How does an antibody grip a largely helical surface where acidic, basic and amide side chains lie among hydrophobic ones? It must cover the nonpolar patches while finding partners for the polar groups it takes away from water. This is the problem posed by our target, an ArsR family DNA-binding transcriptional regulator from Bacteroidota.

The target sequence, possibly one domain of the protein, is: MQAKINNFSREQQTLSQFAKLISHPARIAIVQLLAEKKTCISGDISKEIPQLNRVTISQHLQELKNFGLIKGEIEGVKVNYCIDNEKLIEYQTLFHSFFKQIISNIQNHCC

The starting antibody Fv is: VH: QVQLVESGGGVVQPGRSLRLSCASSGFTFSKYSMHWVRQPPGKGLEWVAFISDDGSLKYYSDSVKGRFTISRDNSKNTVYLQMNSLRAEDTALYYCARLDRRGGLPGGLAYWGQGTLVTVSS VL: EIVLTQSPSSLSASVQDRVTITCRASQVINNYLAWFQQKPGKAPKLLIYAASRLQSGVPSRFRGSGSGTDFTLTISSLQPEDFATYYCQQSYLILFTFGGGTKVDIK

In silico complex, binder last:
């Protein structure tokens, strides 16, 4: 599957990878929660998302961190997670440009 | 101490090309996105281009899209602006700039070079 | 494109005056607004980021306020070294835009 992705433009690959990252509602919920709280720990987040157990939330946090959308810092035995605001705005711009291009190019003679 | 030094400006005729460089030091270059901003003589600031830290994302102002290409070489701590099909309105002082890294807050463009002058005239 | 409209385009003021410069965005940009000072022959200097946060090393007489679409830079007591042109800039999208600038002349 990775080789087929590399046959597309860098922009298409990046868009696809971000869409995959946010395709899980739990990861959407975590990002929204981190935006509200500014500083969170894994245990505190699990109370805010009671639909998921602590292990599953930890896995989602690691996916978000590995992608680079959030950052983690160790504070004693806890990890504090924060939104990487610069990365978030980079991806906001990517989606903005994508939809603007699509909407601008629509030919409305069919369908 | 963060330093950004632009080079490669000069006087060229319309339709020709130039390549600008911005050499950086005093920070881990590969962890930062980079910007080009220009200022025509006696006029205001105009953002030109962006490249992400790993080069995976590039954005351009509409005024240069299709003519300018931003790139970077993280092994040389350098960002480039390839300017093709130059026009008189591209005449400006070209700065490279870097955001301050803030994590949870929108940072600002805190670091600028001195600029390199590009003059496009017949 | 997010358009930033600055006003006034120029002003003259005396030392110790309170100076107010406005910036209006063509759409909501939350707090993704920065203010810069530029003196002739020099690169822009960041004064304010995130609409209201003072950059390190900037005098406290500079204050940014506003959110959404309407923003203000205030200099509470103008000093001789504040003669410059001031720009607002949005970072809500990486497609950054700047206001047209406000030239402040000291009488």
């Amino acid at each position: 599957m990775q080789a087929k992705i590399n046959n597309f433009s860098r922009e298409q690959q990046t868009l696809s990878q971000f869409a995959k990252l946010i395709s899980h509602p739990a990861r959407i919920a975590i990002v929204q929660l981190l935006a509200e709280k500014k500083t969170c720990i894994s245990g505190d987040i699990s109370k805010e998302i009671p639909q998921l157990n602590r292990v599953t939330i930890s896995q989602h946090l690691q996916e978000l961190k590995n992608f680079g959308l959030i950052k983690g810092e160790i504070e004693g035995v806890k990890v504090n997670y924060c939104i990487d605001n610069e990365k978030l705005i980079e991806y906001q711009t990517l989606f903005h440009s994508f939809f603007k291009q699509i909407i601008s190019n629509i030919q409305n003679h069919c369908c | 101490q963060v330093q950004l030094v632009e080079s490669g400006g000069g006087v060229v005729q319309p339709g020709r090309s130039l390549r600008l460089s911005c050499a950086s030091s005093g920070f881990t270059f590969s962890k930062y996105s980079m910007h080009w901003v220009r200022q025509p003589p006696g006029k205001g600031l105009e953002w030109v281009a962006f490249i992400s830290d790993d080069g995976s994302l590039k954005y351009y102002s509409d005024s240069v899209k299709g003519r300018f290409t931003i790139s970077r070489d993280n092994s040389k701590n350098t960002v480039y602006l390839q300017m093709n099909s130059l026009r008189a309105e591209d005449t400006a002082l070209y700065y490279c700039a870097r955001l301050d890294r803030r994590g949870g807050l929108p940072g600002g463009l805190a670091y600028w070079g001195q600029g390199t002058l590009v003059t496009v005239s017949s | 494109e997010i358009v930033l409209t600055q006003s006034p385009s120029s002003l003259s003021a005396s030392v110790q005056d309170r100076v107010t410069i406005t910036c209006r965005a063509s759409q909501v940009i939350n707090n993704y607004l920065a203010w810069f000072q530029q003196k002739p022959g020099k690169a822009p200097k960041l004064l304010i980021y995130a609409a209201s946060r003072l950059q390190s090393g900037v005098p406290s007489r500079f204050r940014g306020s506003g959110s959404g679409t309407d923003f203000t830079l205030t200099i509470s007591s103008l000093q001789p070294e504040d003669f410059a042109t001031y720009y607002c800039q949005q970072s809500y999208l990486i497609l950054f835009t700047f206001g047209g600038g406000t030239k402040v002349d000291i009488k």

Every structure here, like every gain, loss or tie, is a computational estimate rather than a measurement. Binder residues are marked heavy or light, unmarked residues belong to the target, and numbering is sequential along each chain. Each variant is built on the best design so far, the incumbent, and compared with it.

Q: What does heavy Y59D + light S91A do? Heavy Y59 hydrogen-bonds to the backbone of E90 and L94 and lies against T93 and L94, while light S91 grazes I89.

A: The predicted effect is strongly negative, and no reliable complex emerges. Trading an aromatic ring for a short acid near E90 is a plausible cause, though neither replacement is tested alone.

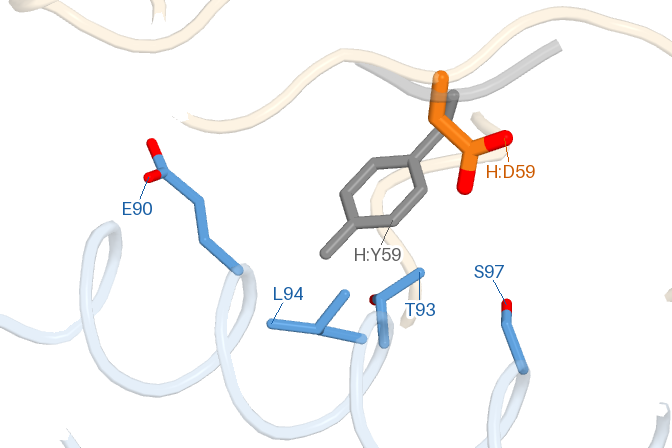
Heavy Y59D, with the old side chain gray, the new one orange, and target E90, T93, L94 and S97 blue. These views use one predicted model apiece and draw its polar contacts as dashes; the text follows the consensus of the predictions, so the two can differ.

Q: How about heavy Y59R + heavy G103H? The same tyrosine changes, along with a glycine that brushes I83 and N85.

A: This too is computed to be highly unfavorable, leaving the binding mode uncertain. Arginine may be a poor substitute for the ring, or histidine may strain CDR-H3.

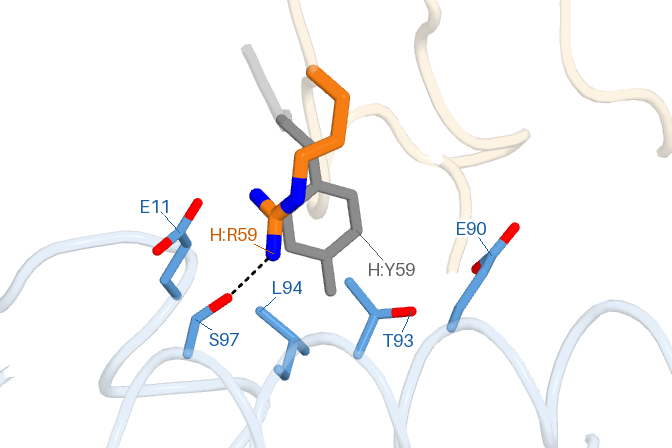
Heavy Y59R beside target E11, E90, T93, L94 and S97.

Q: Heavy F50 in CDR-H2 rests against E90. What follows from heavy F50H?

A: The predicted effect is positive, making this the incumbent. Histidine keeps the packing and hydrogen-bonds to E90, probably suiting the carboxylate better than a nonpolar ring does. Elsewhere, the heavy G104 backbone gains a hydrogen bond to N85, and light L93 reaches T93.

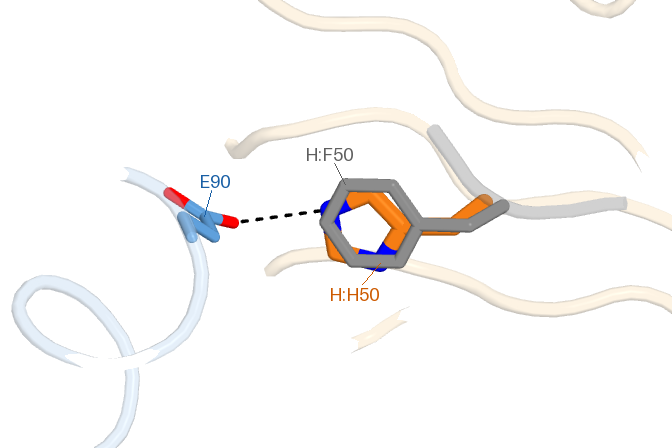
Heavy F50H beside target E90.

Q: Heavy S56 only skims R10 and T14. What does heavy S56T do?

A: It is computed to be neutral, so serine stays. Threonine makes the same faint contacts, suggesting that its extra methyl finds little to cover.

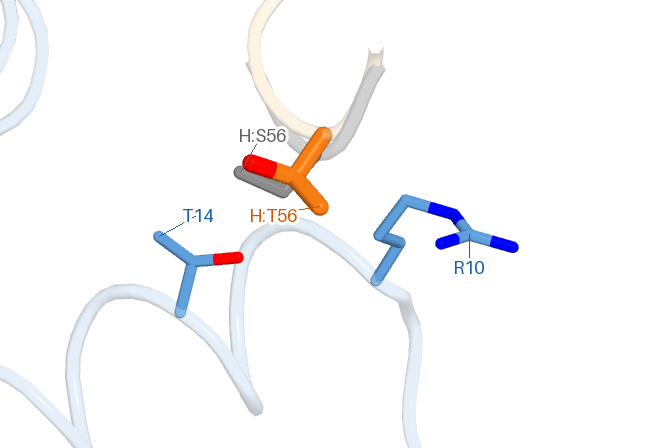
Heavy S56T with target R10 and T14.

Q: And heavy P106S, at a CDR-H3 proline that lightly touches N85?

A: The replacement is computed to be unfavorable and is dropped. Serine touches N85 just as lightly, but the bond from the heavy G104 backbone to N85 disappears. Proline's rigidity may help position the loop.

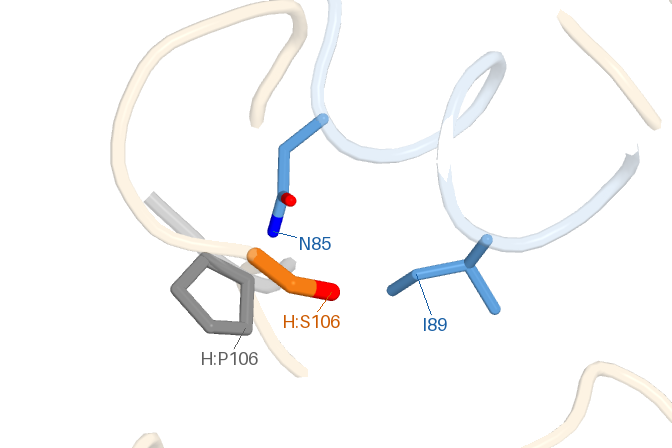
Heavy P106S near target N85 and I89.

Q: What comes of heavy S52D + light S91R, at serines that graze E90 and I89, respectively?

A: A large negative effect is predicted, with no dependable binding geometry. Aspartate could repel E90, and arginine could crowd I89.

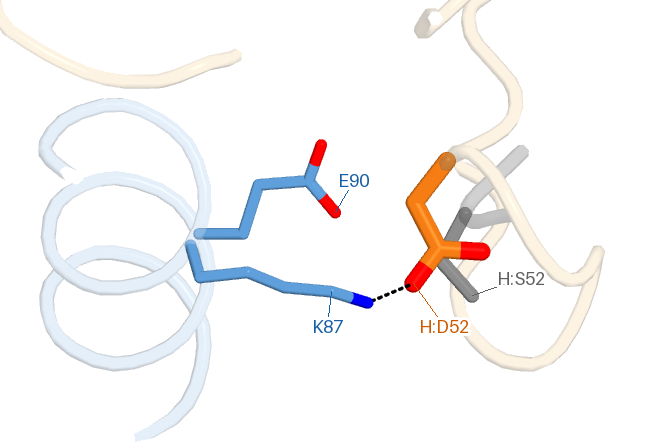
Heavy S52D near target K87 and E90.

Q: Returning to the serine that skims R10 and T14, how does heavy S56A fare?

A: The predicted effect is negligible, and the incumbent stands. Alanine remains at the fringe of both residues, so the hydroxyl appears dispensable.

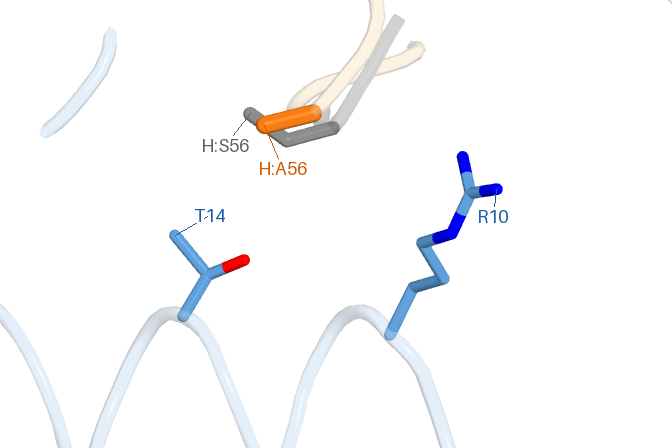
Heavy S56A with target R10 and T14.

Q: What about heavy S33N + heavy L105Q + light I94H? Heavy S33 hydrogen-bonds to E86, and heavy L105 brushes N85. Light I94 sits against I89, E90 and T93, its backbone hydrogen-bonding to T93.

A: The trio is computed to be very unfavorable and yields no trustworthy pose. Histidine may fit isoleucine's niche badly, but either heavy replacement could contribute.

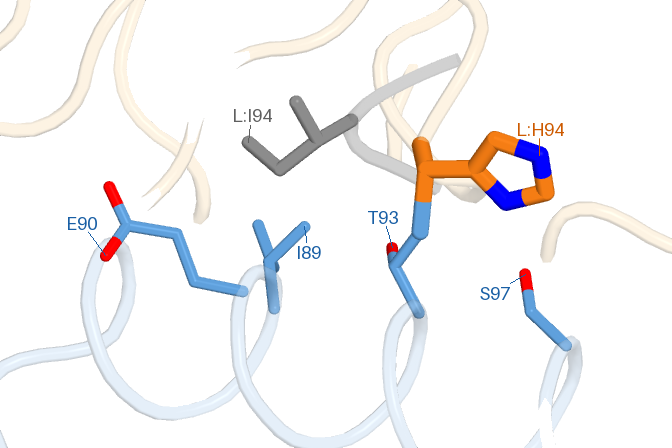
Light I94H among target I89, E90, T93 and S97.

Q: How does heavy S33D + heavy R101Y + light Y92D fare? Heavy S33 bonds to E86, and heavy R101 forms salt bridges with D84 and E86 while lying near the like-charged K71. Light Y92 meets Q92 through packing and a backbone hydrogen bond.

A: The predicted effect is sharply negative, and the new contacts cannot be assigned. Adding two acids and removing a base probably suits this acidic stretch poorly.

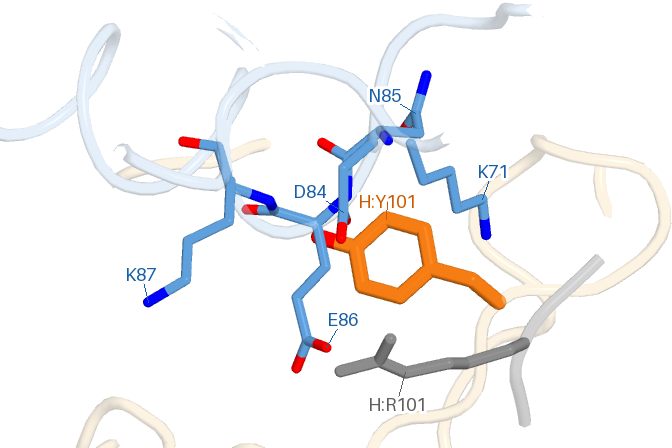
Heavy R101Y laid onto the earlier pose, near target K71, D84 and E86.

Q: Light L93 lies against Q92, T93 and H96. What does light L93Y change?

A: Little change is predicted, so leucine is kept. Tyrosine covers the same three residues, while light L95 loses contact with T93, perhaps offsetting any benefit of the ring.

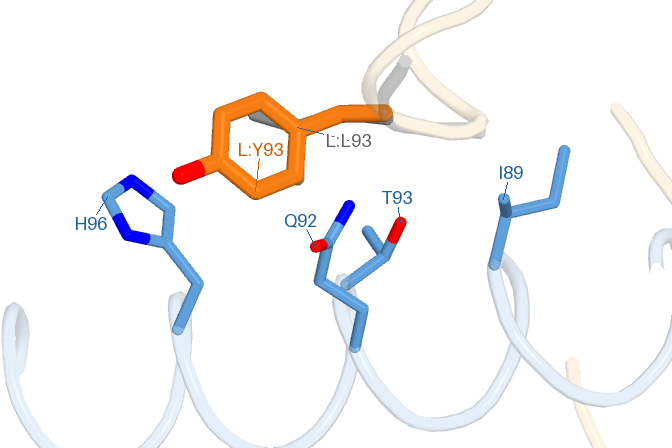
Light L93Y with target I89, Q92, T93 and H96.

Q: What of heavy S52K + heavy Y59M + light I94S? The serine grazes E90, the tyrosine holds T93 and the backbone of E90 and L94, and the isoleucine covers I89, E90 and T93.

A: This variant is computed to be far less favorable, with no convincing complex. Methionine lacks tyrosine's hydroxyl and serine lacks isoleucine's bulk, so two neighboring anchors may weaken together.

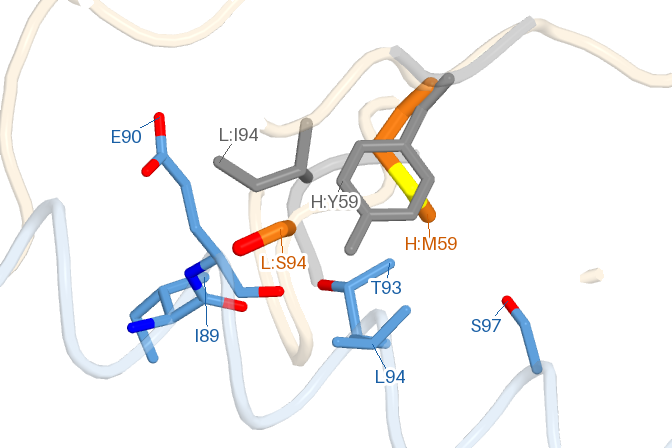
Light I94S + heavy Y59M laid onto the earlier pose, near target I89, E90, T93 and L94.

Q: Heavy S52 grazes E90, and the heavy G104 backbone bonds to N85. What happens with heavy S52R + heavy G104T?

A: The predicted effect is strongly negative, and the pose is unresolved. Arginine may be too large despite its complementary charge, or branched threonine may distort the loop.

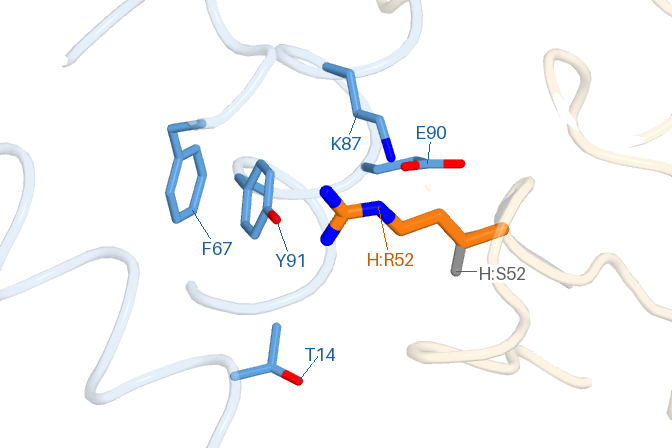
Heavy S52R laid onto the earlier pose, near target K87, E90 and Y91.

Q: What does heavy Y59T + light I94Q do, given that both original residues engage E90 and T93?

A: It is computed to be highly unfavorable, without a reliable pose. Threonine probably falls short of the backbone that tyrosine reaches, and glutamine brings a polar group to a packing position. Their shares cannot be separated.

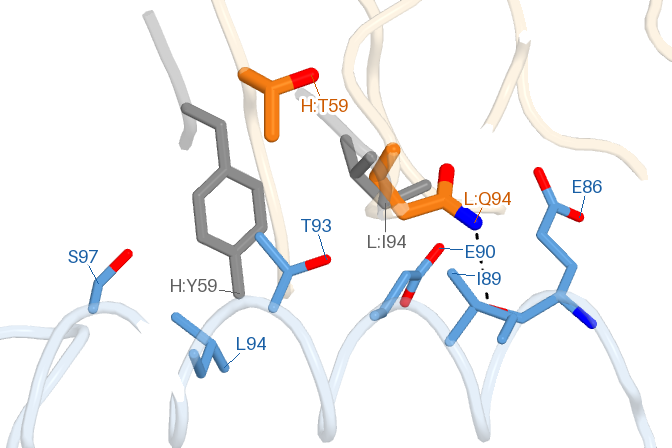
Light I94Q + heavy Y59T near target I89, E90, T93 and L94.

Q: And heavy G104V + light Y32H? Both original residues hydrogen-bond to N85, and light Y32 also leans on N85 and I89.

A: Again the predicted effect is very negative, and the interface is uncertain. Valine branches close to the backbone, as threonine does, and may strain the loop. Histidine may also miss tyrosine's contacts.

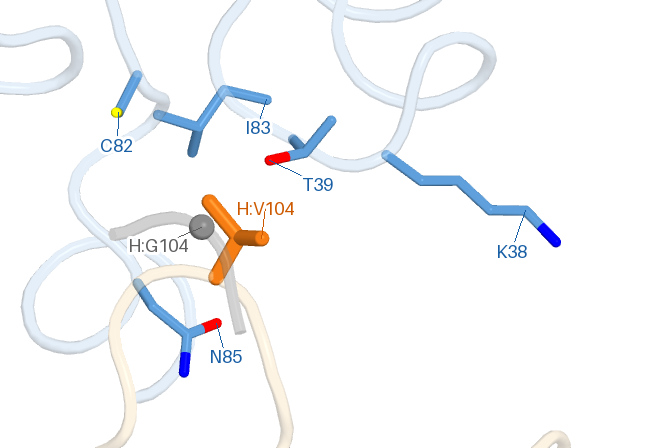
Heavy G104V near target K38, C82, I83 and N85.

Q: What results from heavy S33G + heavy L99Y + heavy G104S? The serine hydrogen-bonds to E86, the leucine rests on E86, and the glycine backbone bonds to N85.

A: The combination is computed to be favorable and becomes the incumbent. Heavy G33 bonds to E86 through its backbone, and heavy Y99 lies against that glutamate. Heavy S104 keeps the N85 bond, touches I83 and hydrogen-bonds to its backbone.

Nearby, heavy H35 gains a hydrogen bond to E86, heavy H50 reaches E86, and light F96 meets I89, although heavy Y59 loses its bond to L94. A closer fit around E86 may explain the gain, but this variant cannot credit any one replacement.

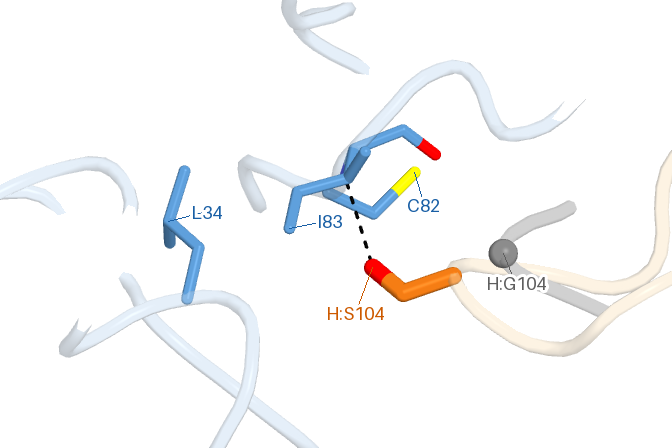
Heavy G104S with target L34, C82 and I83.

Q: How about heavy R101S + light L93F? The arginine now presses against K71 and D84, sharing the charge of the first and salt-bridging the second. The leucine touches T93 and H96.

A: The predicted effect is positive, and both replacements are carried forward. Heavy S101 hydrogen-bonds to K71, while light F93 spans Q92, T93 and H96. Relief of repulsion may outweigh the lost salt bridge, though the added packing could also contribute.

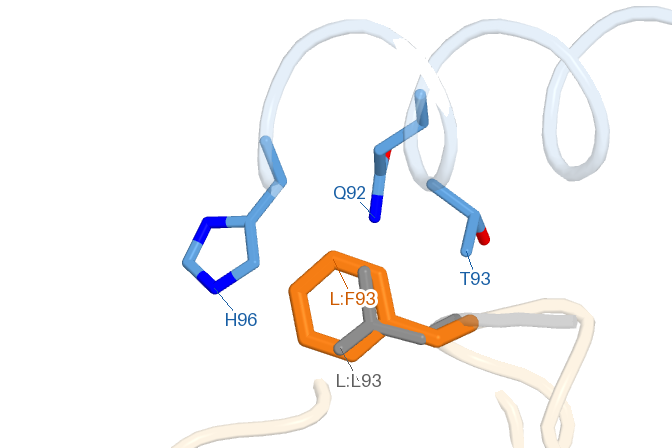
Light L93F with target Q92, T93 and H96.

Q: Heavy L57 nestles among T14, E90, Y91 and L94. What does heavy L57Y do?

A: It is computed to be unfavorable, so leucine stays. Of those four partners, tyrosine keeps only T14, suggesting that the ring does not fit. Heavy S104 and heavy L105 gain contacts with K38, and light Y92 with Q92. However, the heavy G103 backbone loses its bond to K71, and packing is lost between light Y32 and N85 and between light F96 and I89.

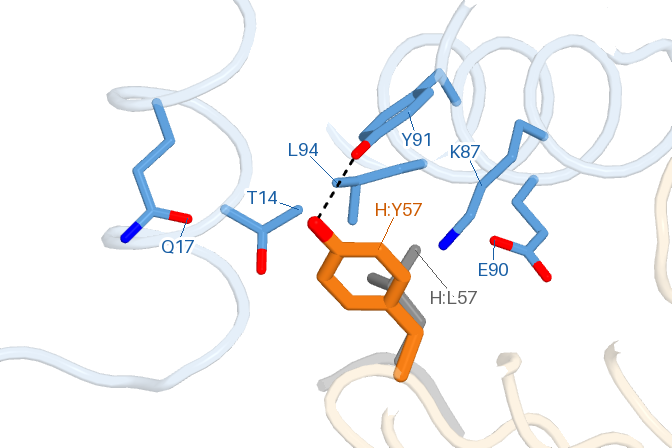
Heavy L57Y near target T14, E90, Y91 and L94.

Q: Heavy S104 engages I83 and bonds through its backbone to N85. What follows from the reversion heavy S104G?

A: The predicted effect is neutral, and the incumbent keeps serine. Glycine retains the N85 bond but gives up I83. The heavy G103 bond to K71 and the packing of light Y32 against N85 also go, so the contacts do not explain the tie. It suggests that the earlier triple's gain owes more to heavy S33G, heavy L99Y or both.

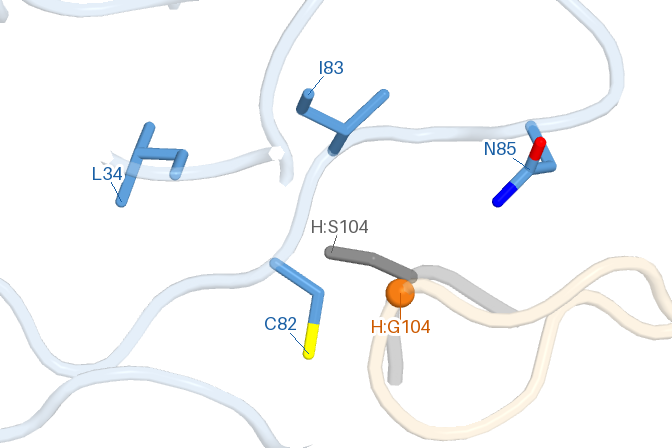
Heavy S104G with target L34, C82, I83 and N85.

The best design carries heavy S33G + F50H + L99Y + R101S + G104S together with light L93F. It is computed to be far more favorable than the start, with a confidently predicted interface.

Its sequence is: VH: QVQLVESGGGVVQPGRSLRLSCASSGFTFSKYGMHWVRQPPGKGLEWVAHISDDGSLKYYSDSVKGRFTISRDNSKNTVYLQMNSLRAEDTALYYCARYDSRGSLPGGLAYWGQGTLVTVSS VL: EIVLTQSPSSLSASVQDRVTITCRASQVINNYLAWFQQKPGKAPKLLIYAASRLQSGVPSRFRGSGSGTDFTLTISSLQPEDFATYYCQQSYFILFTFGGGTKVDIK

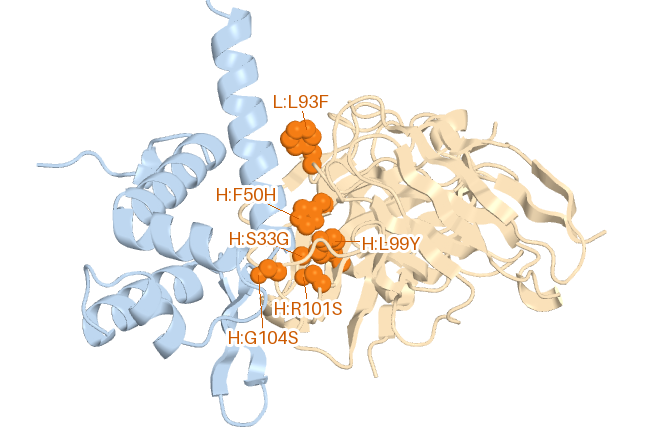
The final complex, with the target pale blue, the binder pale orange, and side chains that differ from the start as orange spheres.

The predictions favor a binder that surrounds E86 and E90 with hydrogen-bond partners and close packing. Heavy H35, the heavy G33 backbone and the heavy Y99 ring serve E86, while heavy H50 and heavy Y59 serve E90. Around them, acidic heavy D53 pairs with K87, small polar heavy S101 meets K71, and light Y32 and the CDR-H3 backbone hold N85.

For nonpolar packing, they favor aliphatic side chains at heavy 57 and light 94, with leucine or an aromatic ring at light 93. Glycine or serine suits heavy 104, proline is preferred to serine at heavy 106, and heavy 56 accepts each small residue tried.

The predictions argue against tyrosine at heavy 57. On the less direct evidence of combined replacements, they also discourage replacing heavy Y59 or light I94, putting a charge at heavy 52, branching heavy 104, and adding acids beside the target's glutamates.